Substitutions in a nanobody against a type III secretion system chaperone

The target is a type III secretion system chaperone from Prosthecomicrobium hirschii: MAIEDLVKELGRQMNLPLALDRQRGCRLVFDERWTVDIETAEDREDRVYLTAPIGPVPAGTGAALLREMLSANLYGRGTAGAALALDPVRNAVVVQRILPADRLDFATFQRAIEDLIDAARTWRERFAAGDGTTANAAGADPAAFEASAIRV

The starting nanobody, numbered sequentially like the target, is: QVQLVESGGGLVQAGGSLRLSCAASGSLLDFSTLGWYRQAPGKQRELVAVIRGPGRIKYADSVEGRSTISSDNAKNTVYLQLSSLKPEDTAVYYCNADSGVRVRGGPGEDYWGQGTQVTVSS

Structure prediction before any mutation:
């Protein structure tokens, strides 16, 4: 399905009039706490990007945190199949999943959004818990059921 | 309710520079877009610069090469640096932020500041 159709179908399931904006993106805000950006690039419509913000990059060093983030990216085990990344424009940590648009079905698209939100929740809690001196890879969080509203 | 407050406007000579600031009452990461627009007398409001989603910036052609938009999450502040100012840059500059579509709890929010005047004298 094209990204426009995936976003439209997501809106139908959520009873919301979702569409891509002029910059070919759509931001969903869940319970004023979690956001997901759904977007494609003007010159790479063969990709769908799902991005959720974690928080600002901590001041000072961050070597332990950066090492922890890189370790979590290995095979996507600490990120539910997404990747932790730095957004240099906003100076923020994000978690991002890149999906090939070719033959992307809605069930896969919806699952990727749910997994992204679970990862974002885990890493936000990790950032809130400290400066990253303790390596504690992201794990599944049952409280992420709040994000189950996507399943409507 | 998010509030946006612009500052840094004023009178400047052509060729000069200004840095505009927009302080937000909430986290900048909660917005899908953060941007600056301007409206000159007798003209429609037009885009100057926008930060869109993660990692993307767009500038209007009229200011590309002489403007820089940036943000500081620790201060919840968006900046617009303008240089090589021309009399044509005279306008009220507005900060804008758009929150995206809410899954529950009402429509997405589009916030505007009250504006800051920039006047460029020849």
């Amino acid at each position: 399905m094209a990204i426009e159709d995936l976003v439209k179908e997501l809106g139908r399931q959520m009873n919301l009039p979702l569409a891509l904006d002029r910059q070919r993106g759509c931001r969903l805000v869940f319970d004023e706490r979690w956001t997901v950006d759904i977007e494609t690039a003007e010159d790479r419509e063969d990709r769908v990007y799902l991005t959720a913000p974690i928080g600002p990059v901590p001041a000072g060093t961050g070597a332990a945190l950066l090492r922890e983030m890189l370790s979590a990216n290995l095979y996507g085990r600490g990120t539910a199949g997404a990747a932790l990344a730095l957004d240099p424009v906003r100076n923020a940590v994000v978690v991002q999943r890149i999906l090939p648009a070719d033959r992307l079905d809605f069930a896969t698209f919806q699952r990727a959004i749910e997994d992204l939100i679970d990862a974002a929740r885990t890493w936000r809690e990790r950032f809130a818990a400290g400066d990253g001196t303790t390596a504690n890879a992201a794990g599944a969080d049952p409280a992420a059921f709040e994000a189950s509203a996507i399943r409507v | 309710q998010v509030q946006l407050v612009e500052s840094g406007g004023g009178l400047v000579q052509a060729g000069g520079s200004l840095r505009l600031s927009c302080a937000a009452s909430g986290s900048l990461l909660d917005f899908s877009t953060l941007g600056w627009y301007r409206q000159a007398p007798g003209k429609q409001r037009e885009l100057v610069a926008v930060i869109r989603g993660p990692g993307r910036i767009k500038y209007a052609d009229s200011v590309e090469g002489r403007s820089t938009i940036s943000s500081d999450n620790a201060k919840n502040t968006v900046y617009l640096q303008l240089s090589s100012l021309k009399p044509e840059d005279t306008a009220v500059y507005y900060c804008n932020a758009d929150s995206g579509v809410r899954v529950r709890g009402g429509p997405g929010e589009d916030y505007w500041g009250q504006g800051t005047q920039v006047t460029v004298s020849s």

All structures and changes in binding described here are computed predictions, and none comes from an experiment.

1. What happens if the binder takes Leu29 to Phe, Val103 to Ile and Arg104 to Gly? Leu29 rests against target Pro56 and Ala92, Val103 meets target Met14 and Phe30, and Arg104 pairs with target Asp31. The variant ranks about level with the start, which remains the reference, the design to beat. The new hydrophobic residues occupy much the same patches, and the salt bridge disappears at no evident net cost.

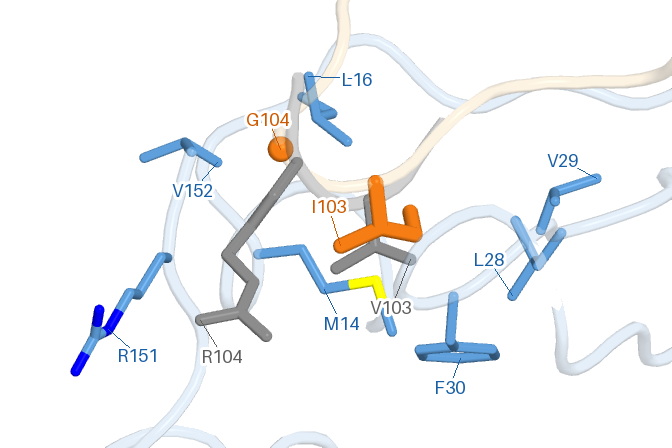
Val103 to Ile and Arg104 to Gly near target Met14, Val29 and Phe30, with old side chains gray, new ones orange and target residues blue. Dashes in these pictures mark polar contacts in a single prediction; the text counts only contacts that most of the models share.

2. How does Arg102 to Asn fare, given that this CDR3 arginine forms a salt bridge with target Glu32? Predicted binding hardly changes, and the reference stays. Asn102 only grazes the target, suggesting that this charge pair contributes little.

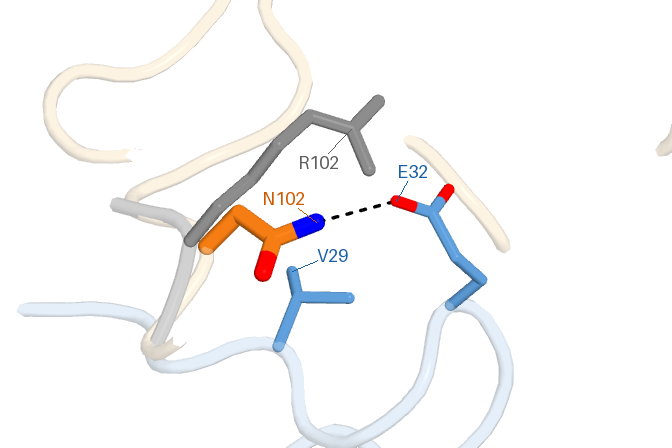
Arg102 to Asn beside target Val29 and Glu32.

3. What about Ile51 to Lys in CDR2, where the isoleucine leans on target Val89 and Arg90? The calculation strongly disfavors it, so Ile51 stays. No reliable bound arrangement emerges, but a positive charge plausibly suits neither a hydrophobic valine nor a neighboring arginine.

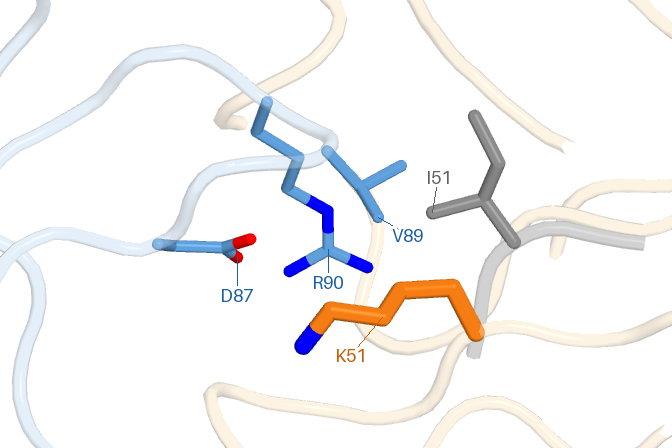
Ile51 to Lys near target Asp87, Val89 and Arg90.

4. What follows from Thr33 to Asn with Pro54 to Val? Thr33 just brushes target Arg90, while Pro54 lies against target Asp37 and Thr51. This variant ranks better and becomes the reference. Asn33 hydrogen-bonds to target Asp21, and Val54 keeps the proline's partners while adding target Asp87. The amide's longer reach or release from the proline ring could be responsible, but their effects are not separated.

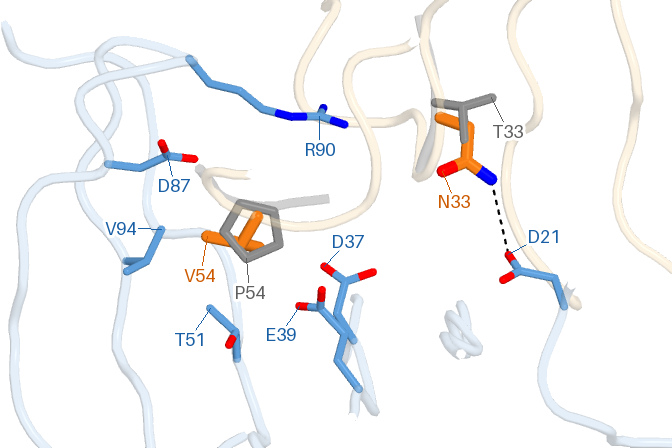
Thr33 to Asn and Pro54 to Val with target Asp21, Asp37, Thr51 and Asp87.

5. How does the target receive Leu29 to Trp, Ser32 to Tyr and Val101 to Leu? The old residues contact, respectively, the target's Pro56 patch, its Arg27, and its Leu16 and Leu18. The result is roughly a tie, and the reference holds. Tyr32 gains a hydrogen bond to target Glu39, but binder Leu28 and Asn73 lose bonds to target Arg90 and Asn91, so gains and losses may cancel.

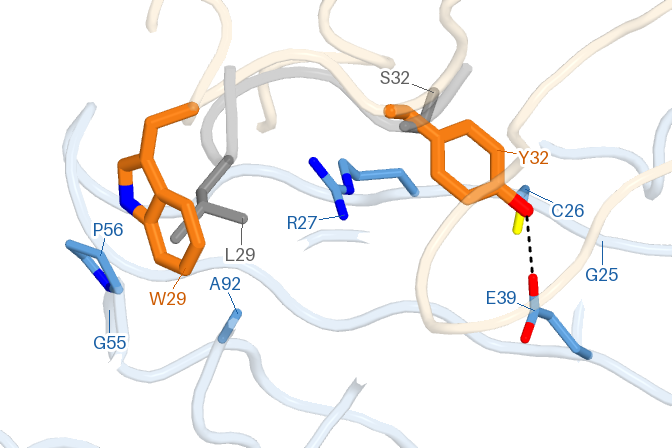
Leu29 to Trp and Ser32 to Tyr near target Arg27, Glu39 and Pro56.

6. What comes of Val54 to Thr, Gly100 to Ile and Arg104 to Glu? Val54 sits against target Asp37, Thr51 and Asp87, Gly100 skims target Arg27 and Val29, and Arg104 now only brushes target Asp31. The variant ranks far worse and is dropped. With no dependable model of the complex, the cause is open: polarity at 54, crowding at 100 and repulsion from target Asp31 are all candidates.

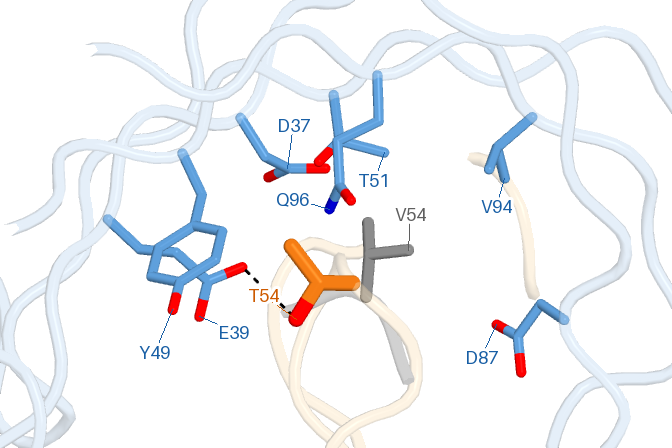
Val54 to Thr among target Asp37, Thr51 and Asp87.

7. Does it matter if Leu29 to Phe accompanies Ile57 to Leu? Leu29 contacts the target's Pro56 patch, and Ile57 its Val89. The calculation shows no real preference, leaving the reference in place. Both replacements reach the same sites, probably because they preserve the hydrophobic character.

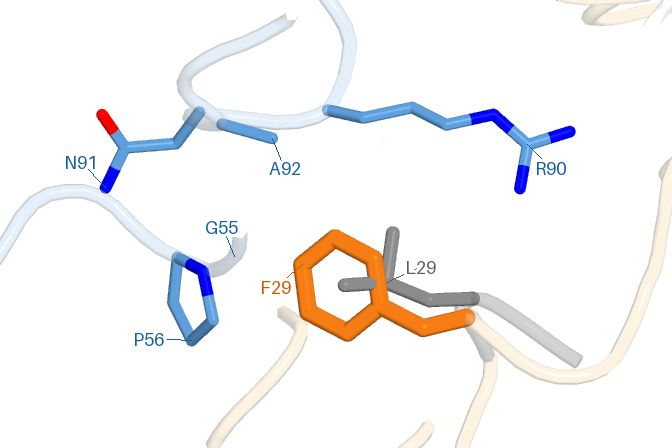
Leu29 to Phe beside target Pro56 and Ala92.

8. And Leu29 to Phe alone, where leucine touches target Gly55, Pro56, Arg90 and Ala92? The ranking is essentially unchanged, and Leu29 stays. The ring retains target Pro56 and Ala92, and the backbone still bonds to target Arg27, so an aromatic group seems tolerated without adding anything.

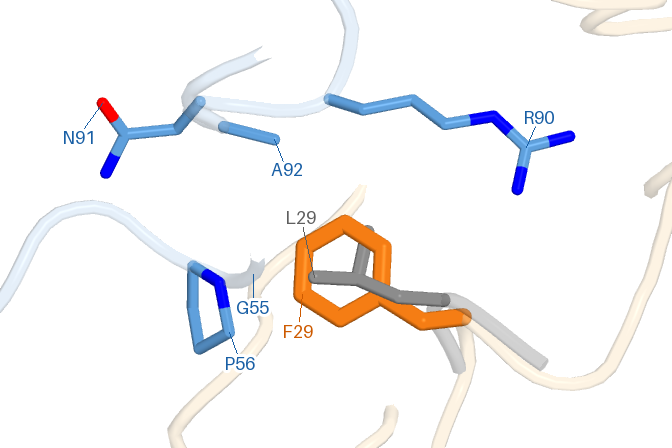
Leu29 to Phe with target Gly55, Pro56, Arg90 and Ala92.

9. What do Gly53 to Asn and Arg102 to Leu do? The backbone of Gly53 bonds to target Arg90, while Arg102 has only glancing contacts in this reference. The pair is predicted to impair binding and is discarded. Leu102 meets target Val29, and Asn53 bonds to target Arg27 and Asp37. However, the Arg90 bond goes and binder Val54 loses target Asp37 and Asp87, suggesting that the new side chain displaces its neighbor.

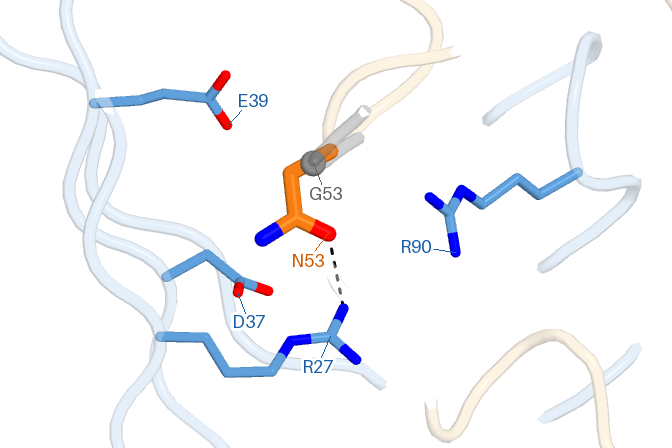
Gly53 to Asn near target Arg27, Asp37 and Arg90.

10. What of Asp98 to Met, at a CDR3 position with no consistent target contact? It outperforms the reference in silico and replaces it. Met98 settles against target Asp21 and Arg22, although binder Arg52 loses a bond to target Gln23. The flexible, neutral chain probably adds contact surface while removing a negative charge near target Asp21.

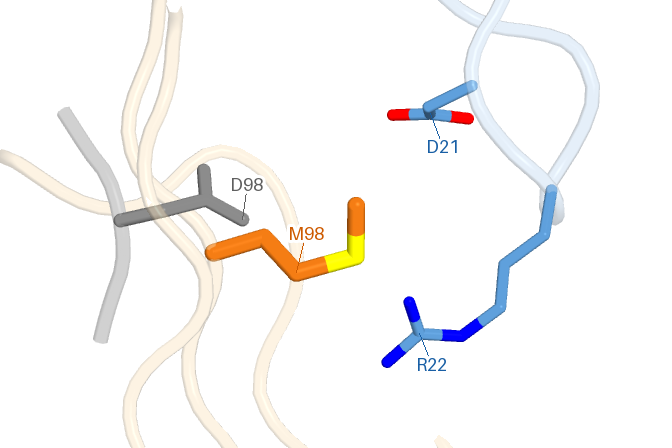
Asp98 to Met beside target Asp21 and Arg22.

11. How do Leu29 to Trp, Arg52 to Ala and Asn96 to Gln fare together? Leu29 occupies its usual patch, Arg52 touches target Gln23 and pairs with target Glu42, and Asn96 bonds to target Arg22. The variant is predicted to improve binding and becomes the reference. Trp29 keeps the leucine's contacts, Ala52 gives up the salt bridge, and Gln96 scarcely reaches target Arg22. Meanwhile, binder Arg56 and Lys58 gain hydrogen bonds to target Gln23, and Arg56 lies against target Glu39. A smaller residue at 52 may let CDR2 settle differently, though no substitution can be credited alone.

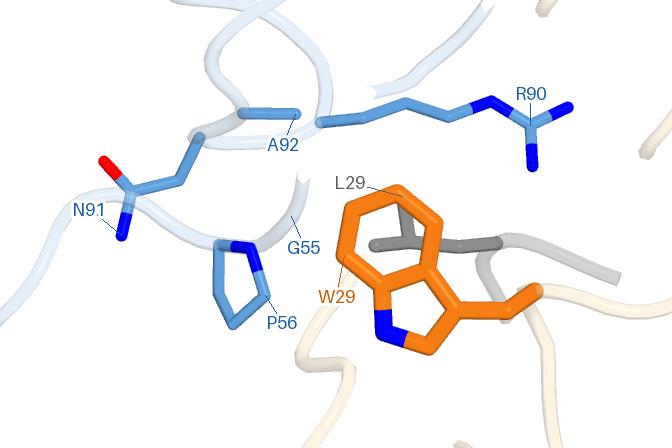
Leu29 to Trp near target Pro56, Arg90 and Ala92.

12. What happens to CDR2 with Val50 to His, Gly53 to Arg and Ile57 to Leu? The old residues meet target Gln23, Arg90 and Val89, respectively. This variant underperforms badly in silico and is set aside. His50 bonds to target Gln23, Leu57 keeps its partner, and Arg53 forms salt bridges with target Asp21 and Asp37. Yet binder Asn33 and Val54 lose those same aspartates, so the arginine may be taking its neighbors' partners.

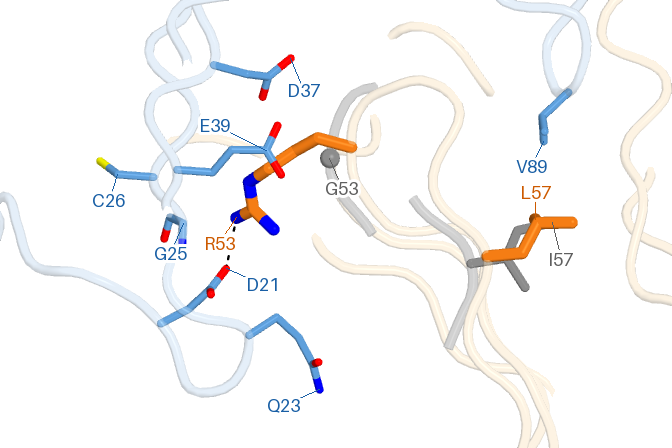
Gly53 to Arg and Ile57 to Leu with target Asp21, Asp37 and Val89.

13. What does Gly100 to Phe bring, where glycine lightly brushes target Arg27 and Val29? Predicted binding is sharply diminished, so the glycine stays. The ring lies against target Arg27, but binder Phe31 loses its backbone bond to that residue, and binder Arg56 and Lys58 also shed contacts. Bulk here seems to disturb the seating of the other loops.

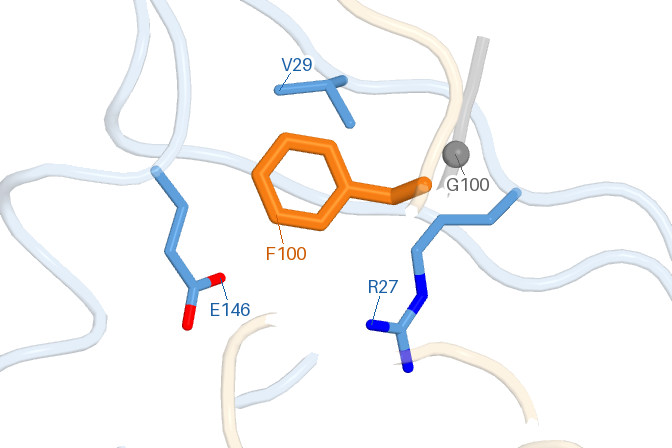
Gly100 to Phe beside target Arg27 and Val29.

14. How about Val103 to Leu, where valine nestles against target Met14 and Phe30? It ranks about the same, and the reference is kept. Leu103 loses target Met14 but retains Phe30 and the backbone hydrogen bond to target Val29. That backbone pairing may matter more than the exact shape of the aliphatic side chain.

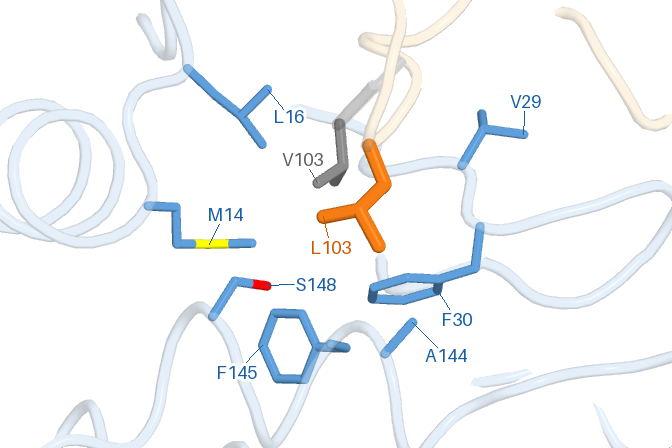
Val103 to Leu near target Met14, Val29 and Phe30.

15. What results from Ser32 to Gly with Arg56 to Phe? Ser32 rests on target Arg27, while Arg56 pairs with target Glu39 and bonds to the backbone of target Gln23. The variant is heavily disfavored by the calculation and goes no further. Gly32 makes only faint contact, and Phe56 touches target Glu39, Ala41 and Tyr49 without replacing the polar bonds. Their loss is a likely cause, though the serine may count too.

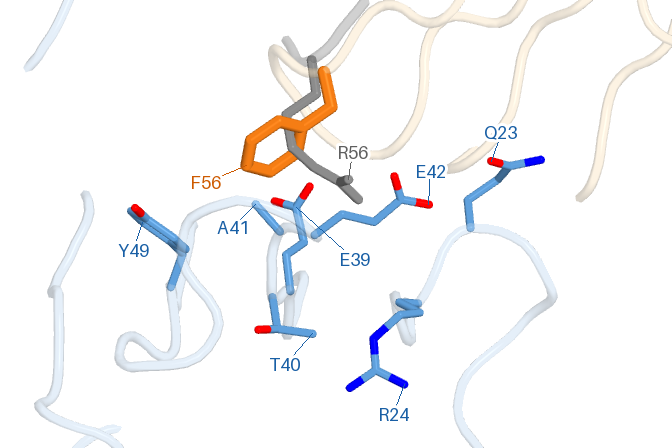
Arg56 to Phe among target Gln23, Glu39, Ala41 and Tyr49.

16. Where do Asn33 to Phe, Gln96 to Glu and Gly106 to Asn lead? Asn33 bonds to target Asp21, Gln96 grazes target Arg22, and Gly106 has no regular partner. The variant ranks worse and is not kept. Glu96 gains a salt bridge to target Arg22, but binder Tyr37 loses its bond there, Phe33 cannot supply the amide's hydrogen bond, and Asn106 stays unengaged. The lost bonds may outweigh the new charge pair.

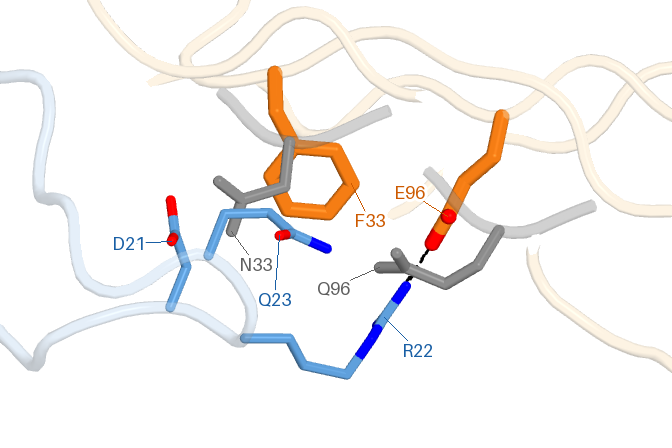
Asn33 to Phe and Gln96 to Glu with target Asp21, Arg22 and Gln23.

17. What is the effect of Arg56 to Gly alone, given the arginine's ties to target Glu39 and Gln23? It is predicted to diminish binding, and Arg56 stays. Gly56 makes no lasting contact, binder Gly53 loses its bond to target Arg90, and binder Val54 shifts from target Asp37 and Thr51 toward Glu39, Ala41 and Tyr49. The arginine apparently helps hold CDR2 in position.

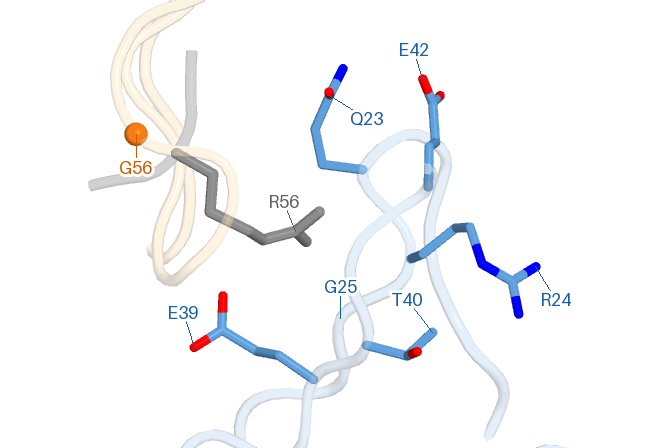
Arg56 to Gly near target Gln23 and Glu39.

18. How does Gly53 to Trp fare, at the position whose backbone bonds to target Arg90? It underperforms in silico, and the reference stands. Trp53 spreads over target Gly25, Cys26, Arg27, Asp37 and Glu39, but its backbone loses the Arg90 bond. As in the Asn53 and Arg53 variants, binder Val54 parts from target Asp37, suggesting that a side chain here competes for the same space.

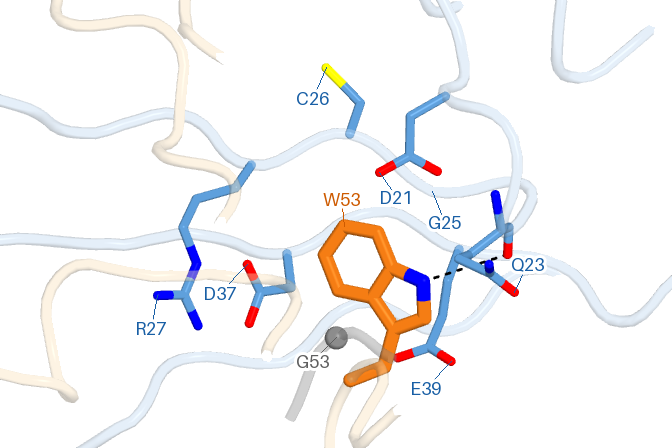
Gly53 to Trp among target Gly25, Arg27, Asp37 and Glu39.

The best design is variant 11, which ranks far better than the start and has a confidently predicted interface. It carries Leu29 to Trp, Thr33 to Asn, Arg52 to Ala, Pro54 to Val, Asn96 to Gln and Asp98 to Met.

Its sequence is: QVQLVESGGGLVQAGGSLRLSCAASGSLWDFSNLGWYRQAPGKQRELVAVIAGVGRIKYADSVEGRSTISSDNAKNTVYLQLSSLKPEDTAVYYCQAMSGVRVRGGPGEDYWGQGTQVTVSS

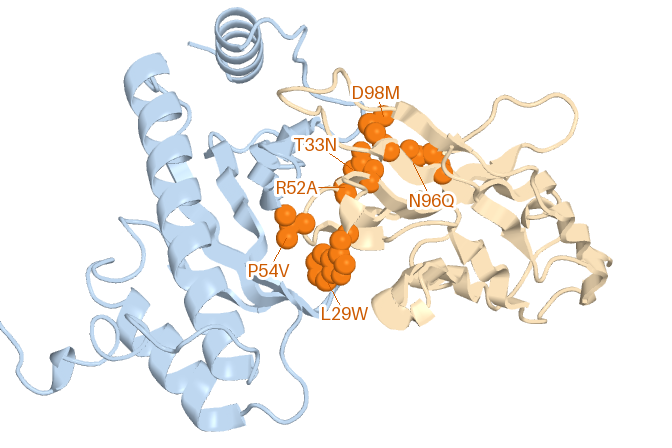
The final complex, with the target pale blue, the binder pale orange and side chains that differ from the start as orange spheres.

What, then, does this target want from a binder? The predictions favor backbone hydrogen bonds from CDR1 to target Arg27 and Arg90, and from binder Val101 and Val103 to the target strand carrying Arg27 and Val29. Hydrophobic side chains surround these bonds, with some latitude: Leu, Phe or Trp at binder position 29 against target Pro56, Val, Ile or Leu at 103 against target Phe30, and aliphatic residues at 51 and 57 against target Val89. The calculation also favors binder Met98 beside target Asp21, binder Arg56 opposite target Glu39, and the binder's Asn33 and Val54 as a pair.

The predictions argue against a positive charge at binder position 51, added bulk at Gly53 or Gly100, and removal of Arg56, while the starting salt bridges from 52, 102 and 104 appear dispensable. Across these variants, a new contact tends to be disfavored when it costs neighboring residues their hold on the target.